# Mutations in an antibody Fv directed at TadE

The target was the bacterial pilus assembly protein TadE.

Target sequence: MNGLVAVAFLGFLGRLHAAGVQVANTSQSAARAASLTASSSDALVAARDAVESSTLMPRCSGTPVTEMDWQPSSTGSWQGGSVTVTVRCTVDNQSLSGVWTPGSRTISASDTQPIDRYKR

Starting Fv, with heavy (H:) and light (L:) chains each numbered sequentially: VH: EVQLVQSGAEVKKPGDSLKISCKGSGYEFTLSSIGWVRQKPGKGLEWMGIILPFDSVTRYSPSSLGQVSISVDKSISTAYLQWSSLKASDTAMYYCARGRVPLNPNLPYSPYKYWGQGTLVTVSS VL: QSVLTQPPSVSAAPGQKVTISCSGSNSNIGGNWVSWYQQLPETAPKLLIYEDNKRPSGIPDRFSGSKSGTSATLGITGLQTGDEADYYCGTSDDKLNTNVFGTGTKVTVL

Computed backbone of the complex, before any changes:
Amino acid sequence: MNGLVAVAFLGFLGRLHAAGVQVANTSQSAARAASLTASSSDALVAARDAVESSTLMPRCSGTPVTEMDWQPSSTGSWQGGSVTVTVRCTVDNQSLSGVWTPGSRTISASDTQPIDRYKR
Amino acid sequence: EVQLVQSGAEVKKPGDSLKISCKGSGYEFTLSSIGWVRQKPGKGLEWMGIILPFDSVTRYSPSSLGQVSISVDKSISTAYLQWSSLKASDTAMYYCARGRVPLNPNLPYSPYKYWGQGTLVTVSS
Amino acid sequence: QSVLTQPPSVSAAPGQKVTISCSGSNSNIGGNWVSWYQQLPETAPKLLIYEDNKRPSGIPDRFSGSKSGTSATLGITGLQTGDEADYYCGTSDDKLNTNVFGTGTKVTVL
């Protein structure tokens, strides 16, 4: 009994960690994709494409919340600013433990990427 | 710096039309959402709706749907809140606020870090 | 009927701590991030807390946020006379498909 509980708990922790890595990778990939574009309108498209191509959607029990925020440079320009992408994913506890388990938990991460001041 | 500057106070009669404005500056207008929040005299904050200036997609609260219209003019970085026929119950302070832009179609809410100064609308006979 | 319920008022002496609760449900606080706003008399609201417990830059660390189940809490330590204001929680409600604010709490510094 105690050995089975310990193995199930380690499985839960491992899957929780893997889910956290996926959420963090999604935020980083989208923020990086946006930061590499030459304009704000291209950044939005690039970030949306990165979220859509991620492996996160099947893991979440619903559609993940993904949001972008842009901090302009001191001059208000795209170059020299920064972009933050925030991701929140709700995961069923059953998916984490591997056994029938009620409830869910929310996993989130954000990543901020500088926009190259001298791009092109 | 990021600023939201709203149009001036309005005194109207029931049945009048009205369009109030919110001009954003100091940031890329299309990389944000604009929310509208009203506050009736002596009451709390009430969320009315949101627009994404990039593609003009809107979402309204249940109480605002069909009652007001939210729009943008991207060329002048300005969002609008519009009534075709005002009621006395529309008397309130109206705020615009800047939020994040959603990357997928689902969730509309964002924390609002930047707020306009408010537009007082008074509707009385 | 407000979806998010807050106490109408709280008060404490300068230097003390106050807490403000925001009670909701699984369709709002339980599944969505909570923000907190300060509204000083005759001014626009100001963001204090976002994503349940994060502070934007410029907000002192004596403001804190937490969430447990379907309830959120704003804490203010080292209460100052300048903290006299109305405070609102805010979040999304998945059932109503809308954003909602709490009923508001007036903080009085004695």

All structures and binding effects described here were predicted by computation, and none was measured in an experiment.

## 1. H:Thr30 to Ile and L:Gly31 to Ile

H:Thr30 in CDR-H1 had no stable contact with TadE, while the backbone of L:Gly31 in CDR-L1 hydrogen-bonded to Arg88 (target residues carry no prefix). With both changed to isoleucine, the design ranked higher and became the reference, the basis for further mutations.

H:Ile30 rested against Ser41, whereas L:Ile31 only brushed Arg88, Thr90 and Thr106. The added packing may have helped, but neither mutation was tested alone.

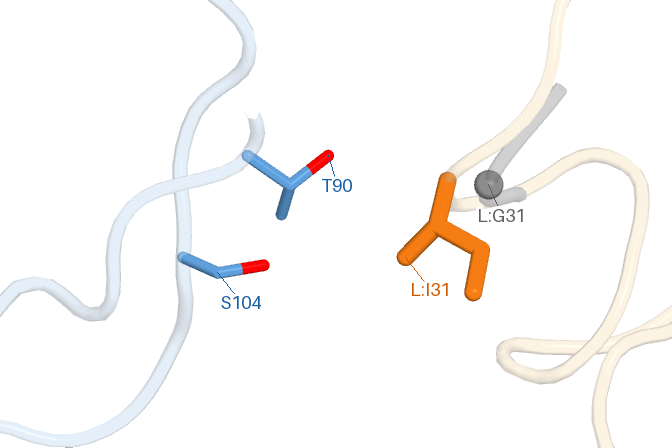
L:Gly31 to Ile, with the old residue gray, the new one orange, and target residues Thr90 and Ser104 blue. Here and below, any dashes link polar atoms that lie close in one sampled model; only those that persist from model to model count as bonds in the text.

## 2. L:Ile31 to Val

L:Ile31, in light contact with Arg88, Thr90 and Thr106, was shortened to valine. The variant ranked about level with the reference, which was kept. Valine still grazed Arg88 and Thr90, suggesting that isoleucine's extra carbon contributed little.

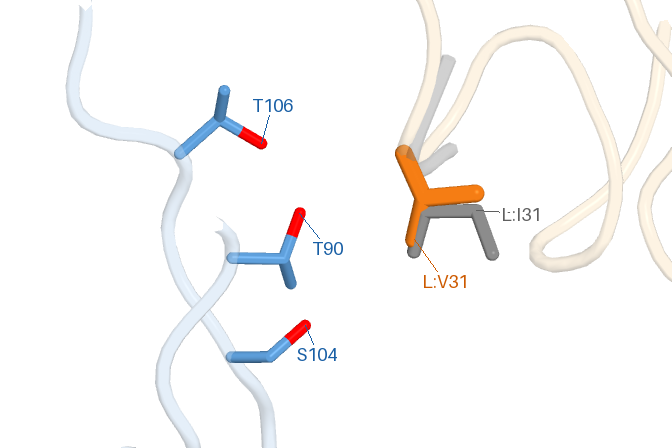
L:Ile31 to Val beside target Thr90, Ser104 and Thr106.

## 3. H:Arg100 to Gly

H:Arg100 in CDR-H3 lay against Glu67 and formed a salt bridge with it. Glycine here gave a poorer predicted binder and was discarded. Only a marginal contact with Glu67 remained. Losing the charge pair was the likely cost, and glycine may also have loosened the loop.

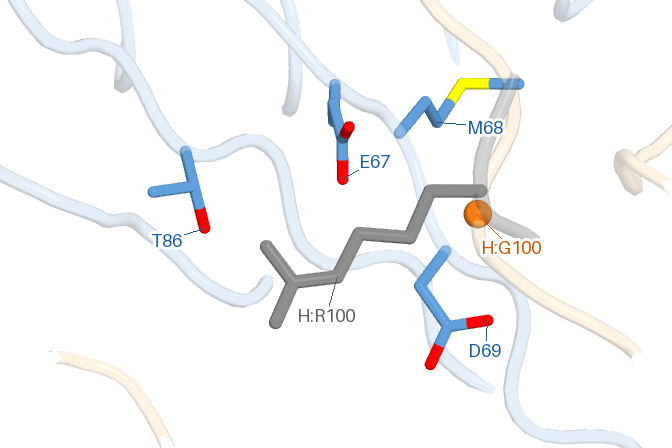
H:Arg100 to Gly near target Glu67, Met68, Asp69 and Thr86.

## 4. H:Pro105 to Asp

This step put aspartate in place of H:Pro105, a CDR-H3 residue with no persistent target contact. The result was superior by the score and became the reference.

H:Asp105 only skimmed Thr63, and H:Pro108 lost its packing against Val65, so the contacts did not explain the gain. Removing the proline ring may have let the loop settle more favorably.

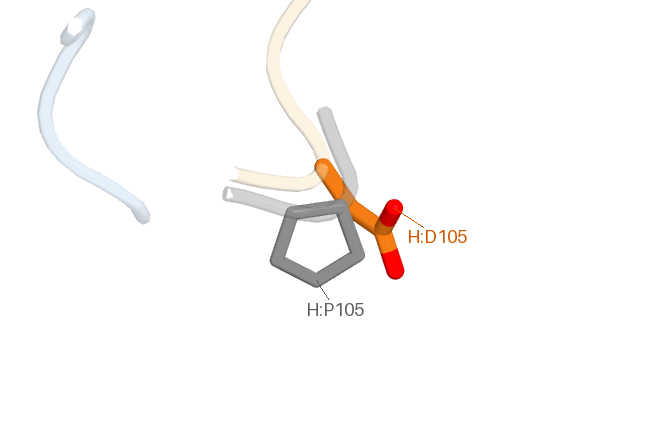
H:Pro105 to Asp, with no target residue close enough to be drawn.

## 5. H:Asn104 to Met, H:Asp105 to Gln and L:Trp33 to Ser

In CDR-H3, H:Asn104 hydrogen-bonded to Thr66 and the backbone of Pro64, and H:Asp105 grazed Thr63. In CDR-L1, L:Trp33 covered Thr86, Arg88 and Ser108. The triple mutant ranked far lower and was dropped.

H:Met104 lay against Val51, Met57, Thr63 and Thr66, with a backbone hydrogen bond to Thr66. H:Gln105 scarcely reached Arg48, and L:Ser33 merely brushed Arg88. The new nonpolar contacts apparently could not replace the amide's hydrogen bonds and the broad indole surface, though the separate costs were unresolved.

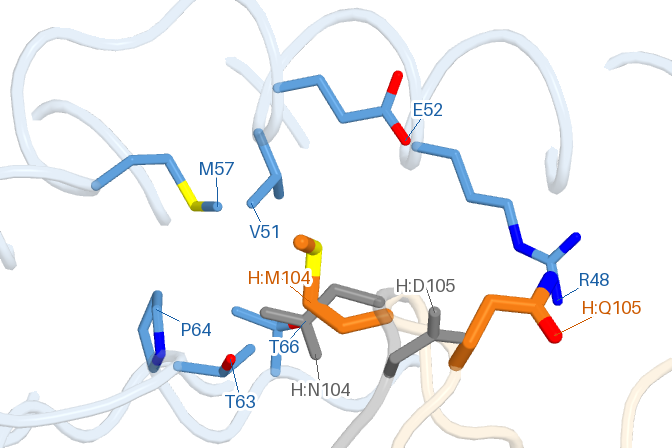
H:Asn104 to Met and H:Asp105 to Gln among target Arg48, Val51, Met57, Thr63, Pro64 and Thr66.

## 6. H:Leu31 to Phe, H:Arg100 to Gly and H:Ser110 to Trp

H:Leu31 in CDR-H1 nestled against Ser40, Trp70 and Trp78. In CDR-H3, H:Arg100 paired with Glu67, which H:Ser110 lightly touched. Together the mutations produced a much poorer predicted binder, and the reference stood.

H:Phe31 added contact with Met68, H:Trp110 grazed Val65, and the salt bridge disappeared. Elsewhere, H:Leu103 gained a backbone hydrogen bond to Thr66 and L:Ile31 lost one that it made to Arg88 in the reference. The drop exceeded that for glycine alone, implying a further cost from one or both aromatic residues.

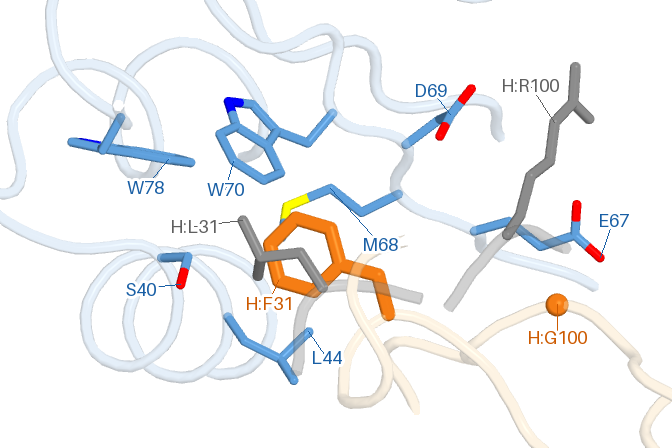
H:Leu31 to Phe and H:Arg100 to Gly with target Ser40, Glu67, Met68, Trp70 and Trp78.

## 7. H:Leu31 to Phe

Phenylalanine was next tried alone at H:Leu31, beside Ser40, Trp70 and Trp78. It was inferior by the score and was not retained.

The ring kept those neighbors and also reached Leu44 and Met68, but H:Glu28 lost its hydrogen bond to Ser40. The larger side chain may have displaced its own loop, outweighing the extra packing.

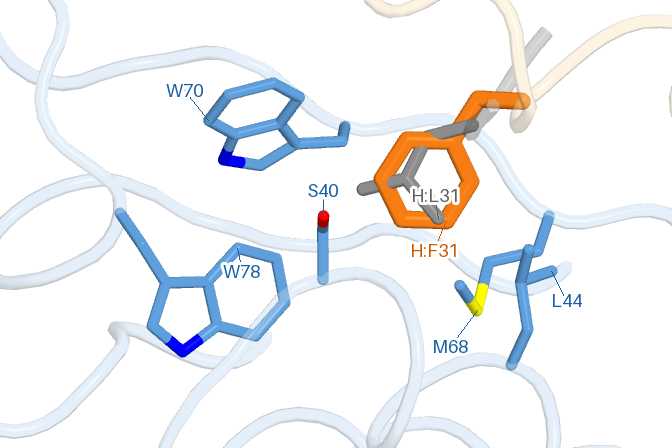
H:Leu31 to Phe amid target Ser40, Leu44, Met68, Trp70 and Trp78.

## 8. H:Leu31 to Ile and H:Pro108 to Val

H:Leu31, still against Ser40, Trp70 and Trp78, became isoleucine, and H:Pro108 in CDR-H3, by now without a steady partner, became valine. The ranking was essentially unchanged, and neither mutation was kept.

H:Ile31 traded Trp78 for Met68, and H:Val108 made faint contact with Glu67. Exchanging one hydrophobic neighbor for another plausibly left the balance even.

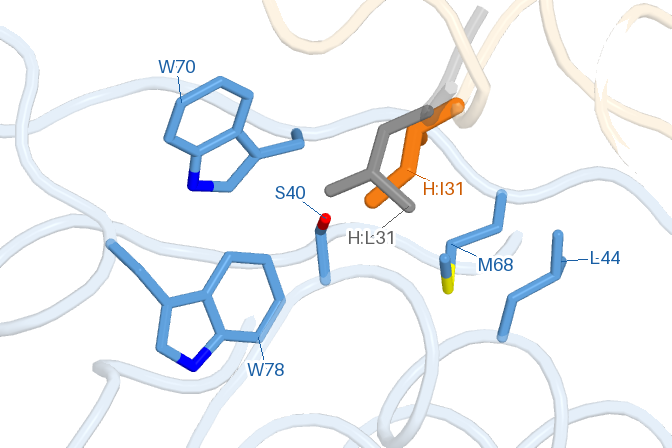
H:Leu31 to Ile with target Ser40, Leu44, Met68, Trp70 and Trp78.

## 9. H:Asp55 to Ala and H:Asn106 to Pro

H:Asp55 in CDR-H2 formed a salt bridge with Arg48, and H:Asn106 in CDR-H3 leaned on Val65. Replacing both gave a design that ranked far lower and was set aside.

Neither new residue held a target contact. H:Pro102 also lost its backbone hydrogen bond to Arg48, and H:Leu103 its packing against Arg48 and Val51, although H:Asn104 gained a bond to the Thr66 backbone and H:Pro108 met Val65 again. Aspartate may have held Arg48 in place for CDR-H3, or proline may have distorted that loop.

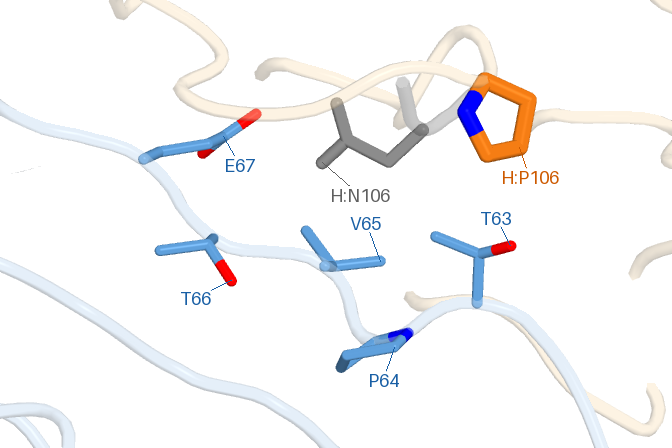
H:Asn106 to Pro alongside target residues Thr63 through Glu67.

## 10. H:Asn104 to Arg

H:Asn104, the hydrogen-bonding partner of Pro64 and Thr66, was changed on its own. Arginine made a poorer predicted binder, so asparagine stayed.

The long side chain reached Val51, Met57 and Thr63 but formed neither bond. As with methionine in step 5, broader contact seemed a poor substitute for a short, well-placed amide.

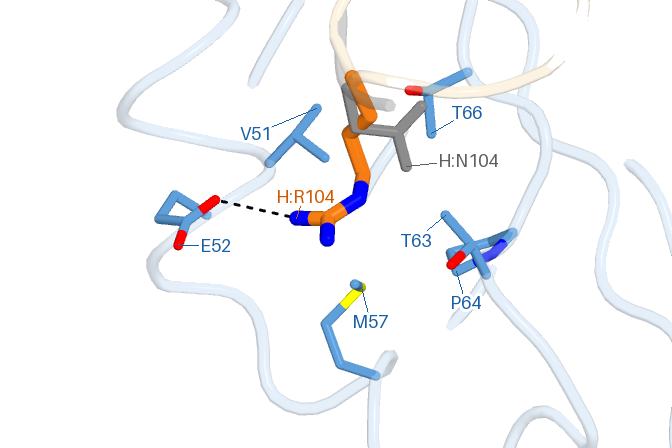
H:Asn104 to Arg near target Val51, Met57, Thr63, Pro64 and Thr66.

## 11. H:Asn106 to Gln

H:Asn106, which rested on Val65, was lengthened by one methylene group. The variant was comparable by the score, and the reference remained. Glutamine kept the Val65 contact, suggesting that this position accepted either amide.

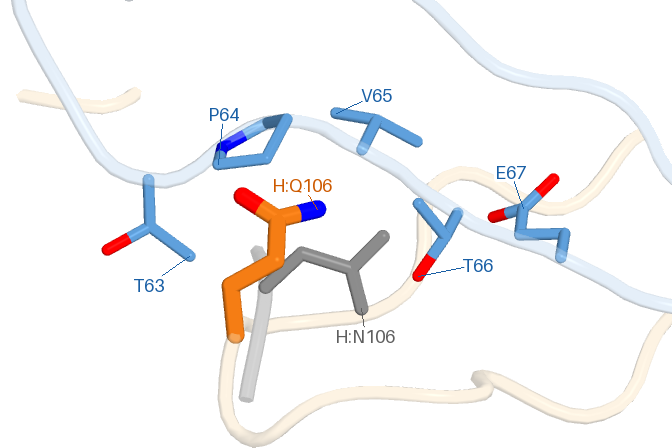
H:Asn106 to Gln beside target residues Thr63 through Glu67.

## 12. H:Leu31 to Arg and H:Asn104 to Phe

H:Leu31 adjoined Ser40, Trp70 and Trp78, while H:Asn104 bonded to Pro64 and Thr66. The double mutant was far inferior by the score and was rejected.

It could not be placed reliably on TadE, so its contacts were unknown. A charge in a largely hydrophobic site and a ring in place of a hydrogen-bonding amide were both plausible causes.

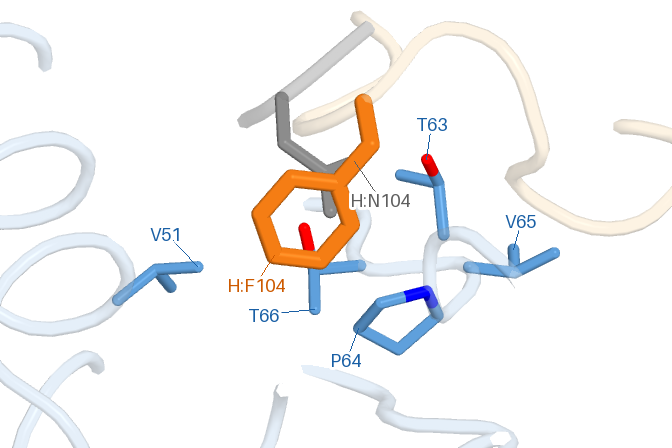
H:Asn104 to Phe, overlaid on the reference pose, with target Val51 and Thr63 through Thr66.

## 13. H:Leu31 to Ile, H:Tyr109 to His and H:Pro111 to Tyr

Isoleucine again replaced H:Leu31 beside Ser40, Trp70 and Trp78. In CDR-H3, H:Tyr109 had only grazed Glu67, and H:Pro111 had no lasting contact. This combination was a better predicted binder and became the reference.

H:Ile31 met Ser40, Met68, Asp69 and Trp70, H:His109 settled against Val65, and H:Tyr111 found no steady partner. New hydrogen bonds joined H:Arg100 to Thr86 and the H:Ser110 backbone to Glu67. Since the isoleucine-containing variant of step 8 had been neutral, a better-seated CDR-H3 was a reasonable explanation, although no mutation was isolated.

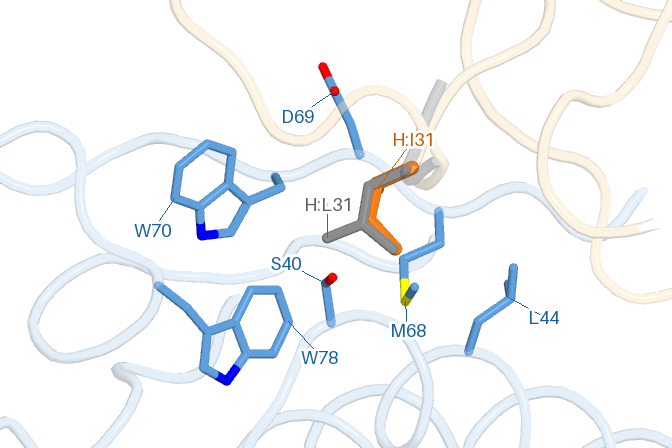
H:Leu31 to Ile among target Ser40, Met68, Asp69, Trp70 and Trp78.

## 14. H:Glu28 to Phe, H:Leu103 to Arg and L:Trp33 to Gln

H:Glu28 in CDR-H1 hydrogen-bonded to Ser40 and lay against Trp70, and L:Trp33 covered Thr86 and Arg88. H:Leu103 in CDR-H3 sat between helix residues Ala47, Arg48 and Val51 and strand residues Thr66, Glu67, Met68 and Val85, pairing its backbone with that of Thr66. The variant ranked far lower and went no further.

No dependable binding geometry emerged. Forcing a charge into leucine's largely nonpolar pocket was a likely liability, but the other mutations could also have contributed.

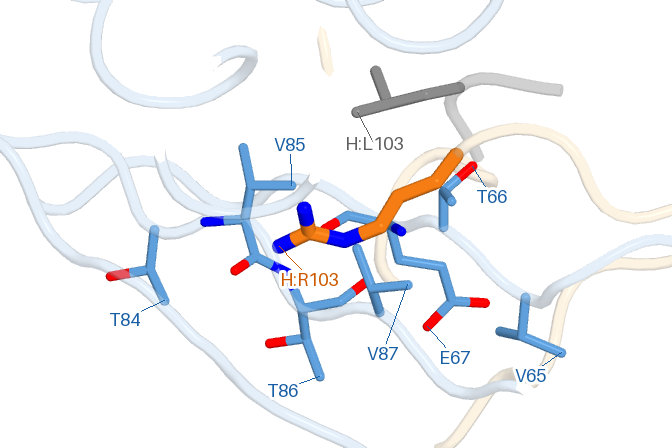
H:Leu103 to Arg, overlaid on the reference pose, with target Val65 through Glu67 and Thr84 through Val87.

## 15. H:Ile30 to Arg

H:Ile30 lay against the helix at Ser40 and Ser41. With arginine there, the design was inferior by the score, and isoleucine was retained.

H:Arg30 only skimmed Ser41 and Leu44, and neighboring H:Ile31 lost its packing against Asp69. A compact nonpolar group seemed to fit this surface best, consistent with the original threonine's lack of steady contact.

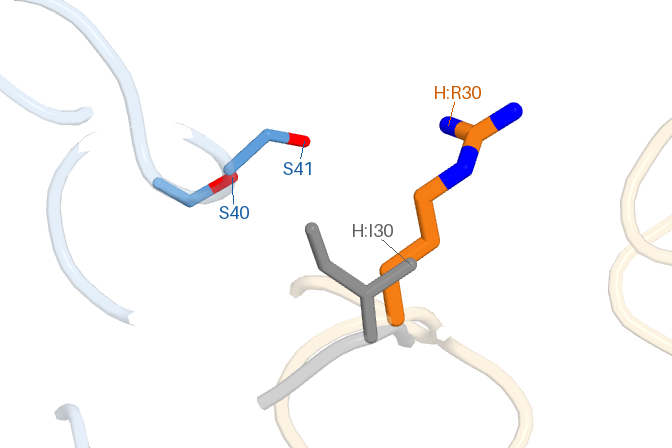
H:Ile30 to Arg next to target Ser40 and Ser41.

## 16. H:Leu52 to Trp, H:Phe54 to Leu and H:Leu103 to Phe

In CDR-H2, H:Leu52 brushed Arg48 and H:Phe54 rested on Ser41 and Leu44, while H:Leu103 in CDR-H3 filled its pocket between helix and strands. A much poorer predicted binder resulted, leaving the reference in place.

The modelled complex was too uncertain for contacts to be assigned. All three positions stayed hydrophobic, which pointed to a mismatch of size or shape without showing where it lay.

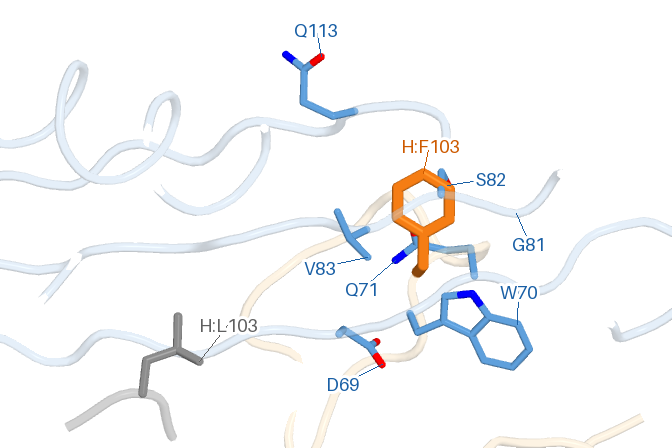
H:Leu103 to Phe, overlaid on the reference pose, with target Asp69, Trp70, Gln71 and Val83.

## The final design

The best design was the reference from step 13: VH: EVQLVQSGAEVKKPGDSLKISCKGSGYEFIISSIGWVRQKPGKGLEWMGIILPFDSVTRYSPSSLGQVSISVDKSISTAYLQWSSLKASDTAMYYCARGRVPLNDNLPHSYYKYWGQGTLVTVSS VL: QSVLTQPPSVSAAPGQKVTISCSGSNSNIGINWVSWYQQLPETAPKLLIYEDNKRPSGIPDRFSGSKSGTSATLGITGLQTGDEADYYCGTSDDKLNTNVFGTGTKVTVL

It ranked far higher than the starting Fv, and its interface was predicted with confidence. It carried H:Thr30 to Ile, H:Leu31 to Ile, H:Pro105 to Asp, H:Tyr109 to His, H:Pro111 to Tyr and L:Gly31 to Ile.

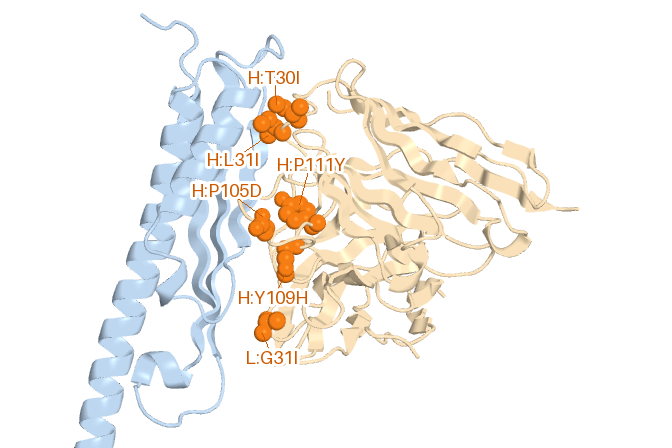
The final complex, with TadE pale blue, the Fv pale orange, and side chains that differ from the start as orange spheres.

## What the predictions favored against TadE

The predictions favored a CDR-H3 that paired with the target strand, backbone to backbone, through H:Val101 at Met68 and H:Leu103 at Thr66, with the leucine tucked between helix and strands. Around this core they favored a short amide at H:104 and complementary charges: H:Arg100 for Glu67, H:Asp55 for Arg48, and the unvaried H:Arg98 for Asp69.

On the flanks, the preferred designs had medium aliphatic residues at H:30 and H:31, a hydrogen bond from H:Glu28 to Ser40, and rings at H:Phe54, H:His109 and L:Trp33, although the glutamate and the rings were varied only in combinations. Aspartate was preferred to proline at H:105, and conservative changes were tolerated at L:31 and H:106.

The predictions argued against glycine at H:100, arginine at H:30 or H:104, and phenylalanine at H:31. Both combinations that put charge or extra bulk at H:103 also fared very poorly. Added contact generally did not pay when it came at the expense of an existing hydrogen bond or salt bridge.